# Reading a nanobody interface on a structural protein, mutation by mutation

The starting design was a 120-residue nanobody (VHH) that sat against the strands and neighbouring loops of its target, a structural protein (possibly just one domain of it).

Target sequence: MYAPQTLLIQKKNRTPDGIGGFKFDFEDFTTVKGYIDLASGTDQAVNQNAFIKESTHYAIIPQYVSGITEDMELVDEQGNTYSITYVDDPMGIHHHLEIYLTFKKE

Starting nanobody: QLQLVESGGGLVQAGGSLRLSCTASGRSFAMGWFRQGPGKEREFVARILYKGGNTYYADSVKGRFTISRDNAKNTLYLQMNSLKSEDTAVYYCAAQTTVGTSSPEYYDSWGKGTRVTVSS

A model of the two together, with the target as the first chain:
Amino acid sequence: MYAPQTLLIQKKNRTPDGIGGFKFDFEDFTTVKGYIDLASGTDQAVNQNAFIKESTHYAIIPQYVSGITEDMELVDEQGNTYSITYVDDPMGIHHHLEIYLTFKKE
Amino acid sequence: QLQLVESGGGLVQAGGSLRLSCTASGRSFAMGWFRQGPGKEREFVARILYKGGNTYYADSVKGRFTISRDNAKNTLYLQMNSLKSEDTAVYYCAAQTTVGTSSPEYYDSWGKGTRVTVSS
């Protein structure tokens, strides 16, 4: 009944802009199927992980995918971009992932 | 599918610059540029997301090419600086209407291409 959406996981790279600063570009890491929802205020209040407390959203990836890290970004089917704040493999058993996100307003 | 029309190709000397444009008939998830040199496969050059404006570049063009877009005009640009003879190719504008990577199979709309020739 509830179909997952396709999510783009991307790496963020810094490149010199030629005038003493940096600009960002990206490279693909992978696409995954998953679900995005708002982070619960109750979950944030009881959770001691500072990154989870500051997250606005989370994604459930119903299968384990290795290599996703907190320096990456996630883009949803509507084109919204999220910074990954924490990647959780619950119990360390490689069943699924819970990825905590901060929405990038622009 | 979007209608995509490229312009701005031409002959330019090595070390020179050229700006390509692509007008699109509507919005998409992402737009980008591919190129195909003589006897070679089509290769990725650059792409830009519609929302947020994240950019992606092939290693061969990083630091020399800049992709940009004007969302109000539905126009995609490629600024090509420090051109080399190996940049000689037909450049194609392409668009993704759904989320995907930079791989060509995720692009569902393609322009007819504009020829760029870089002379030594």

Every structure and binding outcome here was predicted, with no measurements behind it. Numbering runs sequentially along each chain and follows no antibody scheme.

On one side, binder Phe29 and Leu49 covered target Val75, binder Lys51 reached target Gly79 and Asn80, and binder Val99 rested on target Thr6 and Glu77. On the other, binder Asn54 through Tyr57 lay along target Asp25 to Glu27, while binder Arg47, Thr101 and Ser102 gathered around target Asp28.

Each design was built on and compared with the best one so far, called the working design. Mutations were carried forward only where stated.

## N54Y and Y56Q

N54Y with Y56Q left the predicted hold on the target looser than the starting design's. Binder Tyr54 kept the asparagine's contact with target Phe26, reached Thr81, and hydrogen-bonded to Glu73 and Lys104. Binder Gln56 retained a hydrogen bond to target Gln10 and added one to Asp28, but lost the tyrosine's packing against Gln10 and Glu27. Exposed hydrogen bonds compete with water, so the additions may have been worth little.

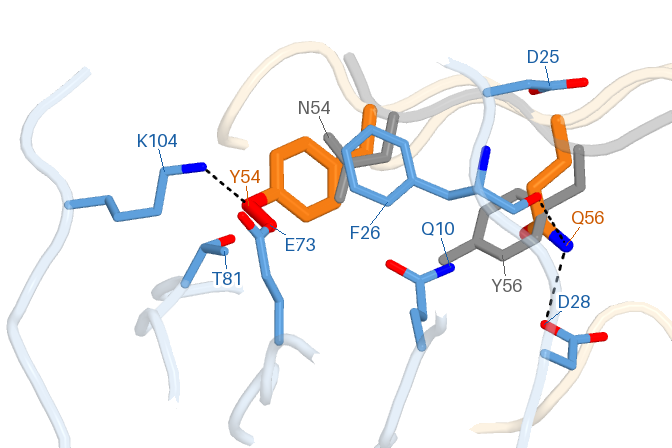
Y56Q and N54Y near target Gln10, Phe26, Asp28 and Glu73, with old side chains gray, new ones orange and target residues blue. Here and below, any dashes link polar atoms that lie close in one sampled model; only those that persist from model to model count as bonds in the text.

## F29Y

Given F29Y, the nanobody was expected to bind worse. Binder Phe29 had lain against target Val75 and Gly79, whereas the tyrosine version could not be placed reliably. That largely nonpolar patch may have offered the extra hydroxyl no good partner.

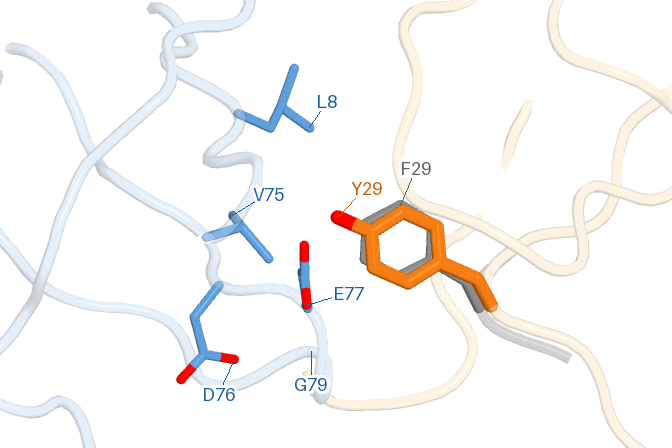
F29Y beside target Leu8, Val75 and Gly79.

## N54I and V99F

For N54I with V99F, predicted binding deteriorated sharply. Binder Asn54 had touched target Phe26, and binder Val99 target Thr6 and Glu77, but no dependable pose emerged after the change. Lost polarity at 54 or added bulk at 99 could have been responsible.

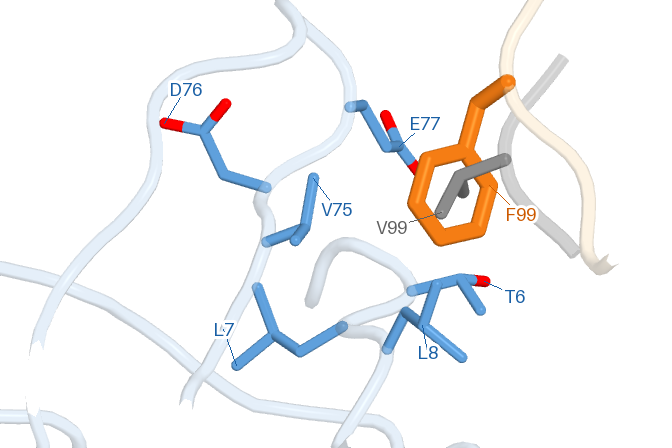
V99F among target Thr6, Leu8, Val75 and Glu77.

## K51Y

The K51Y form performed far worse than the working design in the predictions. Binder Lys51 had leaned on target Gly79 and hydrogen-bonded to Asn80; with tyrosine, the docking became uncertain. A rigid ring probably could not mimic lysine's flexible reach.

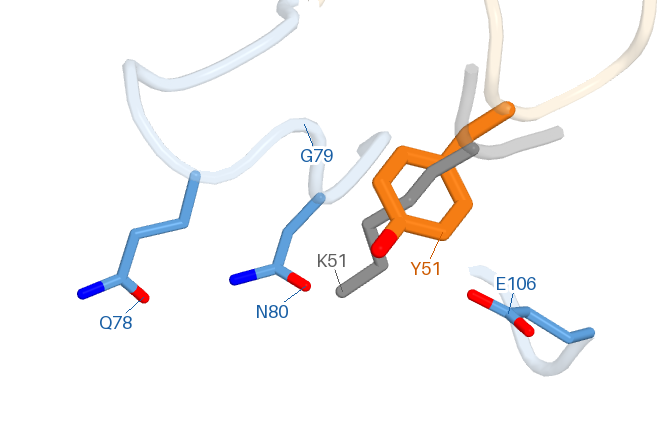
K51Y next to target Gln78, Gly79 and Asn80.

## N54D

N54D left the modelled grip much looser, with no convincing bound arrangement. Aspartate is about the size of binder Asn54, which had rested on target Phe26. However, it lacks the amide's hydrogen-bond donor and would bring negative charge near target Glu73, a plausible source of repulsion.

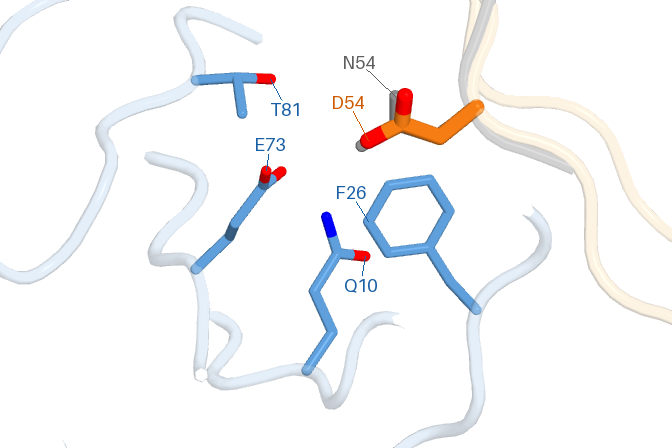
N54D laid onto the earlier design's pose, with target Gln10, Phe26 and Glu73.

## Y50W

With Y50W, the nanobody was predicted to bind far better, and the mutation joined the working design. Neither tyrosine nor tryptophan at binder position 50 touched the target consistently, so direct contacts did not explain the gain.

The surroundings did shift. Binder Phe29 and Leu49 now also reached target Leu8, and binder Asn54 hydrogen-bonded to target Gln10 and Glu73. Binder Tyr56 left target Gln10 and lay along Asp25, Phe26 and Glu27. The larger ring may have helped by shaping the binder's own loops.

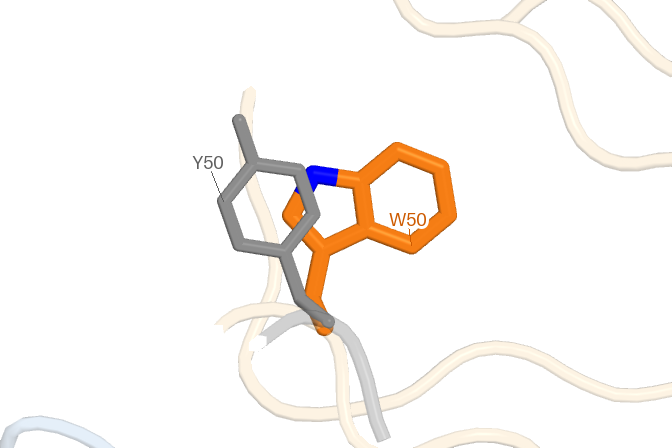
Y50W, with no target residue close enough to be drawn.

## N54W

For N54W, computed binding fell steeply relative to the new working design. Binder Asn54 had bonded to target Gln10 and Glu73 while touching Phe26, and the tryptophan version found no trustworthy pose. An indole was probably a poor substitute for a compact amide that both donates and accepts hydrogen bonds.

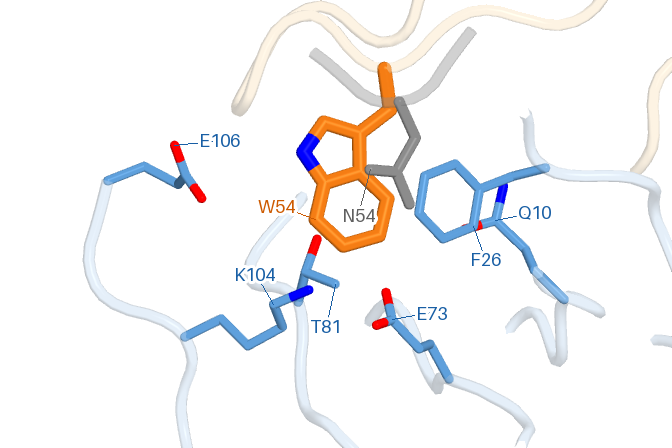
N54W near target Gln10, Phe26, Glu73 and Lys104.

## V99N

The V99N form fared much worse in the modelling, and its placement was unresolved. Binder Val99 had nestled against target Thr6 and Glu77. Although polar, both offer carbon surfaces, which presumably suited valine better than an amide that is costly to remove from water.

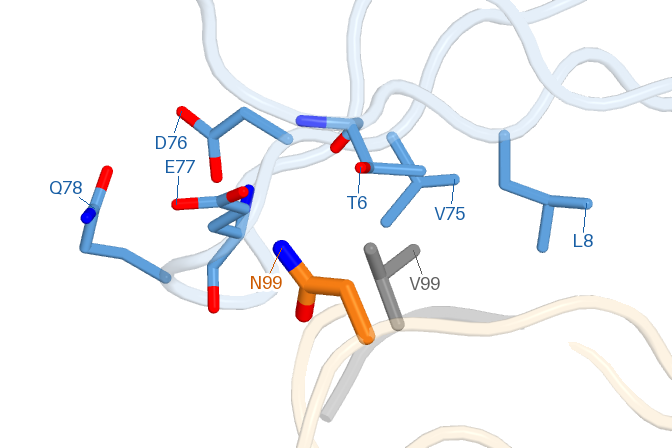
V99N superimposed on the earlier pose, with target Thr6, Leu8 and Glu77.

## N54F

N54F left the predicted hold far weaker and the binding geometry in doubt. Phenylalanine might seem a natural partner for target Phe26, but its ring cannot supply the hydrogen bonds that binder Asn54 made to target Gln10 and Glu73. That loss likely contributed.

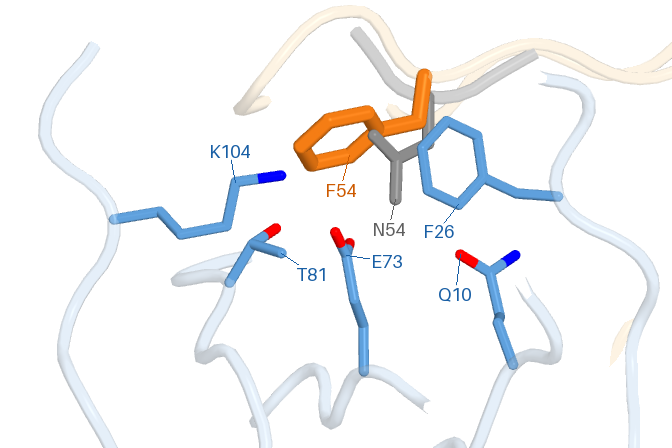
N54F laid onto the earlier pose, beside target Gln10, Phe26 and Glu73.

## V99T and G100W

Given V99T and G100W, the nanobody was expected to bind far worse, and no reliable complex emerged. Threonine put a hydroxyl where binder Val99 had met target Thr6 and Glu77. Tryptophan added great bulk where binder Gly100 had only grazed target Leu8 and Thr31. Either could have upset the loop's fit.

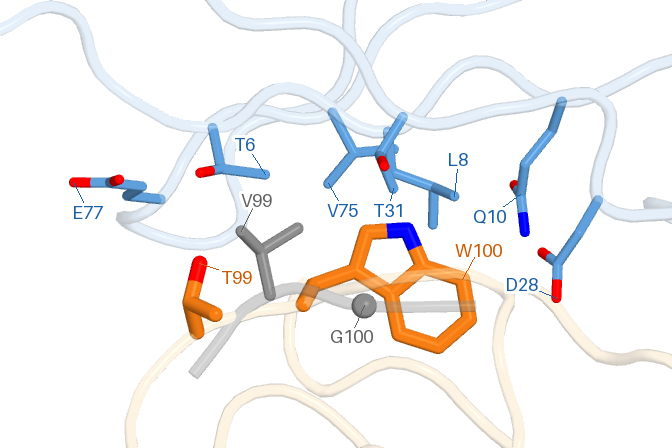
V99T and G100W overlaid on the earlier pose, with target Thr6, Leu8, Thr31 and Glu77.

## N54L and Y56F

For N54L with Y56F, predicted binding deteriorated badly, leaving no credible pose. Phenylalanine preserved the ring that binder Tyr56 had laid along target Asp25 to Glu27, while leucine removed the amide that bonded to target Gln10 and Glu73. The earlier results made N54L the likelier cause, though it was not tested alone.

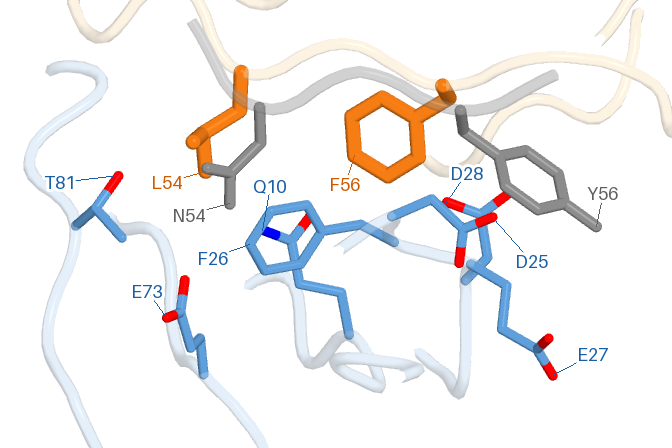
Y56F and N54L near target Gln10, Phe26, Glu27 and Glu73.

## V99P and G100A

The form with V99P and G100A was predicted to perform about on a par with the working design and was not kept. Binder Pro99 met target Thr6 and Glu77 as valine had. Binder Ala100 only brushed target Leu8, Asp28 and Thr31, adding little over glycine. Small nonpolar replacements apparently preserved the fit.

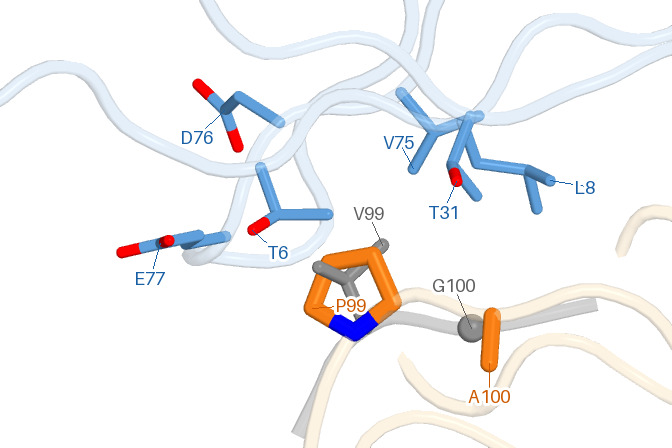
V99P and G100A with target Thr6, Leu8, Thr31 and Glu77.

## R47W and Y56F

R47W with Y56F left the computed hold much looser. Binder Arg47 had formed a salt bridge with target Asp28, whereas Trp47 leaned on target Gln10 instead. Binder Phe56 kept the tyrosine's contacts with target Asp25, Phe26 and Glu27. The lost charge pair was therefore the more plausible explanation, although the two mutations were not separated.

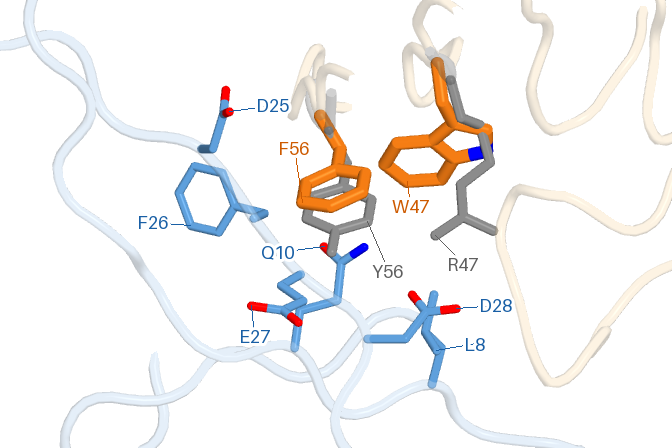
Y56F and R47W beside target Gln10, Phe26, Glu27 and Asp28.

## F29R and V99W

With F29R and V99W, the nanobody was expected to bind worse. Binder Arg29 traded phenylalanine's packing on target Leu8, Val75 and Gly79 for a hydrogen bond to the Glu77 backbone. Binder Trp99 kept valine's partners, added target Leu8 and Val75, and bonded to the Asp76 backbone.

Elsewhere, binder Arg47 gained packing against target Asp28, but binder Ser102 lost a hydrogen bond to it. The new contacts apparently did not repay the losses.

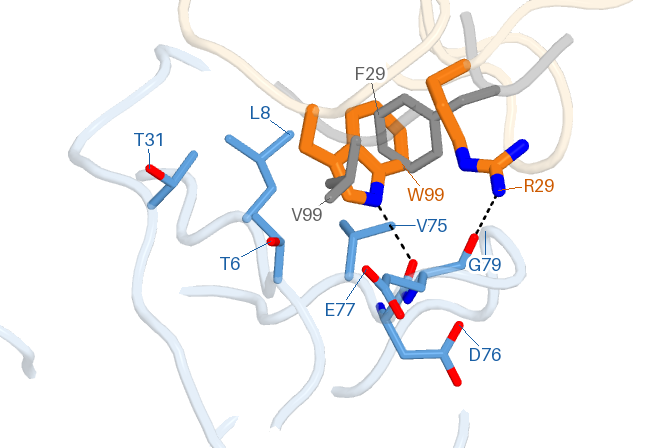
V99W and F29R around target Leu8, Val75, Asp76 and Glu77.

## L49A and T55I

For L49A with T55I, modelled binding dropped sharply and the pose became uncertain. Alanine removed most of the side chain with which binder Leu49 had covered target Leu8 and Val75. Binder Thr55 had paired backbone to backbone with target Phe26, which isoleucine could in principle also do. That pointed tentatively to L49A.

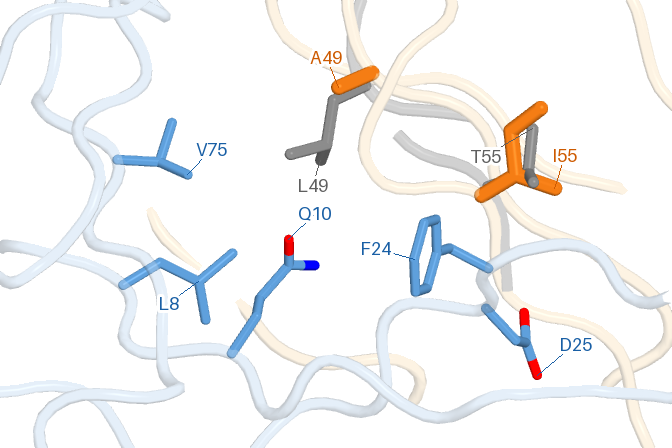
T55I and L49A placed on the earlier pose, with target Leu8, Phe24, Asp25 and Val75.

## N54L and S102K

The form with N54L and S102K performed far worse in the predictions and could not be docked with confidence. It gave up both the amide of binder Asn54, which had bonded to target Gln10 and Glu73, and the hydroxyl of binder Ser102, which had bonded to target Asp28. Offering that aspartate a positive lysine did not rescue the design.

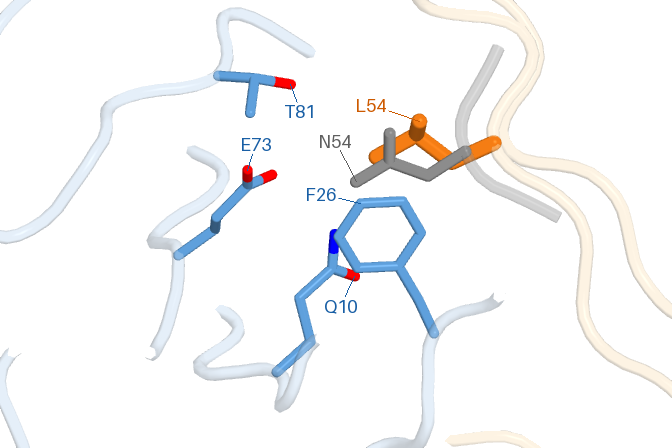
N54L among target Gln10, Phe26, Glu73 and Thr81.

## Y56N and T101L

Y56N with T101L left the predicted hold tighter, and both were carried forward. Binder Asn56 merely skimmed target Gln10 and Phe26 to Asp28, giving up the tyrosine's packing. Binder Leu101 kept threonine's contact with target Asp28 and extended to Thr30 and Thr31. Leucine's broader nonpolar surface was a plausible source of the gain, but neither mutation was tried alone.

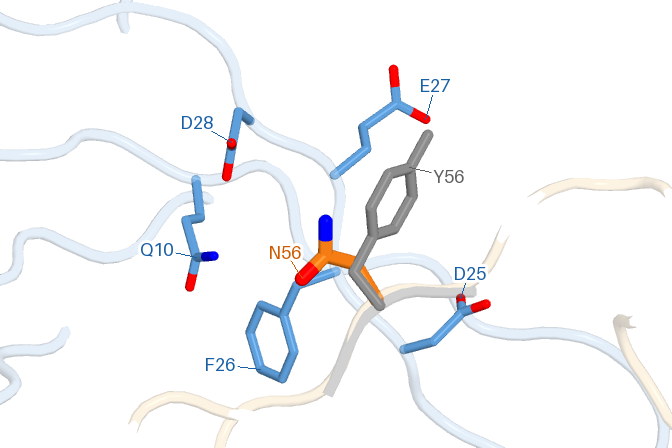
Y56N near target Gln10 and Asp25 through Asp28.

## G100Y

Given G100Y, the nanobody was expected to bind far worse than the updated working design. Binder Gly100 had made only glancing contact with target Leu8, and tyrosine yielded no dependable pose. Together with the earlier tryptophan and alanine designs, this suggested room for only a small residue.

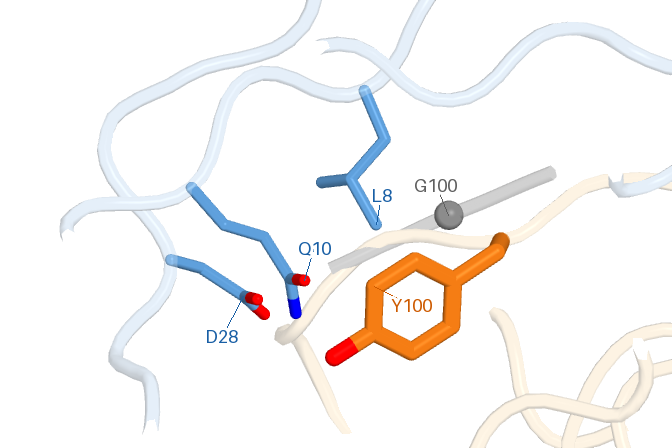
G100Y laid onto the earlier pose, with target Leu8, Gln10 and Asp28.

## The best design and what this target wants

The best design carried Y50W, Y56N and T101L. It was predicted to bind far better than the start, with a confidently modelled interface.

Final sequence: QLQLVESGGGLVQAGGSLRLSCTASGRSFAMGWFRQGPGKEREFVARILWKGGNTNYADSVKGRFTISRDNAKNTLYLQMNSLKSEDTAVYYCAAQTTVGLSSPEYYDSWGKGTRVTVSS

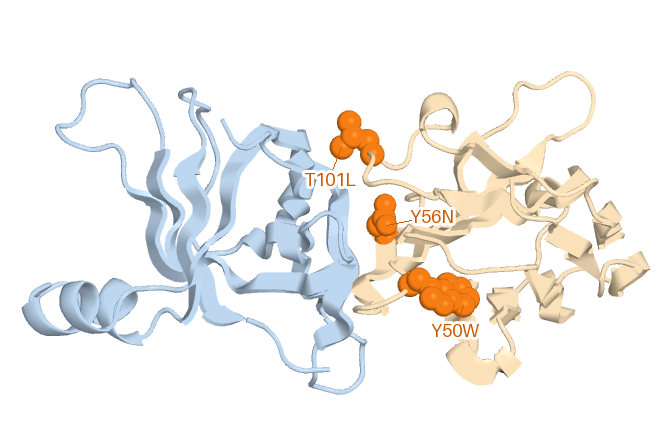
The whole final complex, with the target pale blue, the binder pale orange and side chains that differ from the start as orange spheres.

The predictions favored hydrophobic cover for target Leu8 and Val75, supplied by binder Phe29 and Leu49, with a compact nonpolar residue at binder position 99 and a small one at 100. They also favored binder Trp50 despite its lack of steady contact, and binder Leu101 across target Asp28, Thr30 and Thr31, at least alongside binder Asn56.

On the polar side, they favored binder Arg47 and Ser102 around target Asp28, binder Lys51 at target Asn80, and the backbone of binder Thr55 paired with target Phe26. Binder Asn54 suited the site between target Gln10 and Glu73, and every design that replaced it was predicted to bind worse.

By the same predictions, the things to avoid in the binder were added polarity at 29 or 99, an aromatic ring at 51 or 100, and negative charge or extra bulk at 54. Shrinking Leu49 or giving up the Arg47 salt bridge also looked costly, though each was tried only alongside another mutation.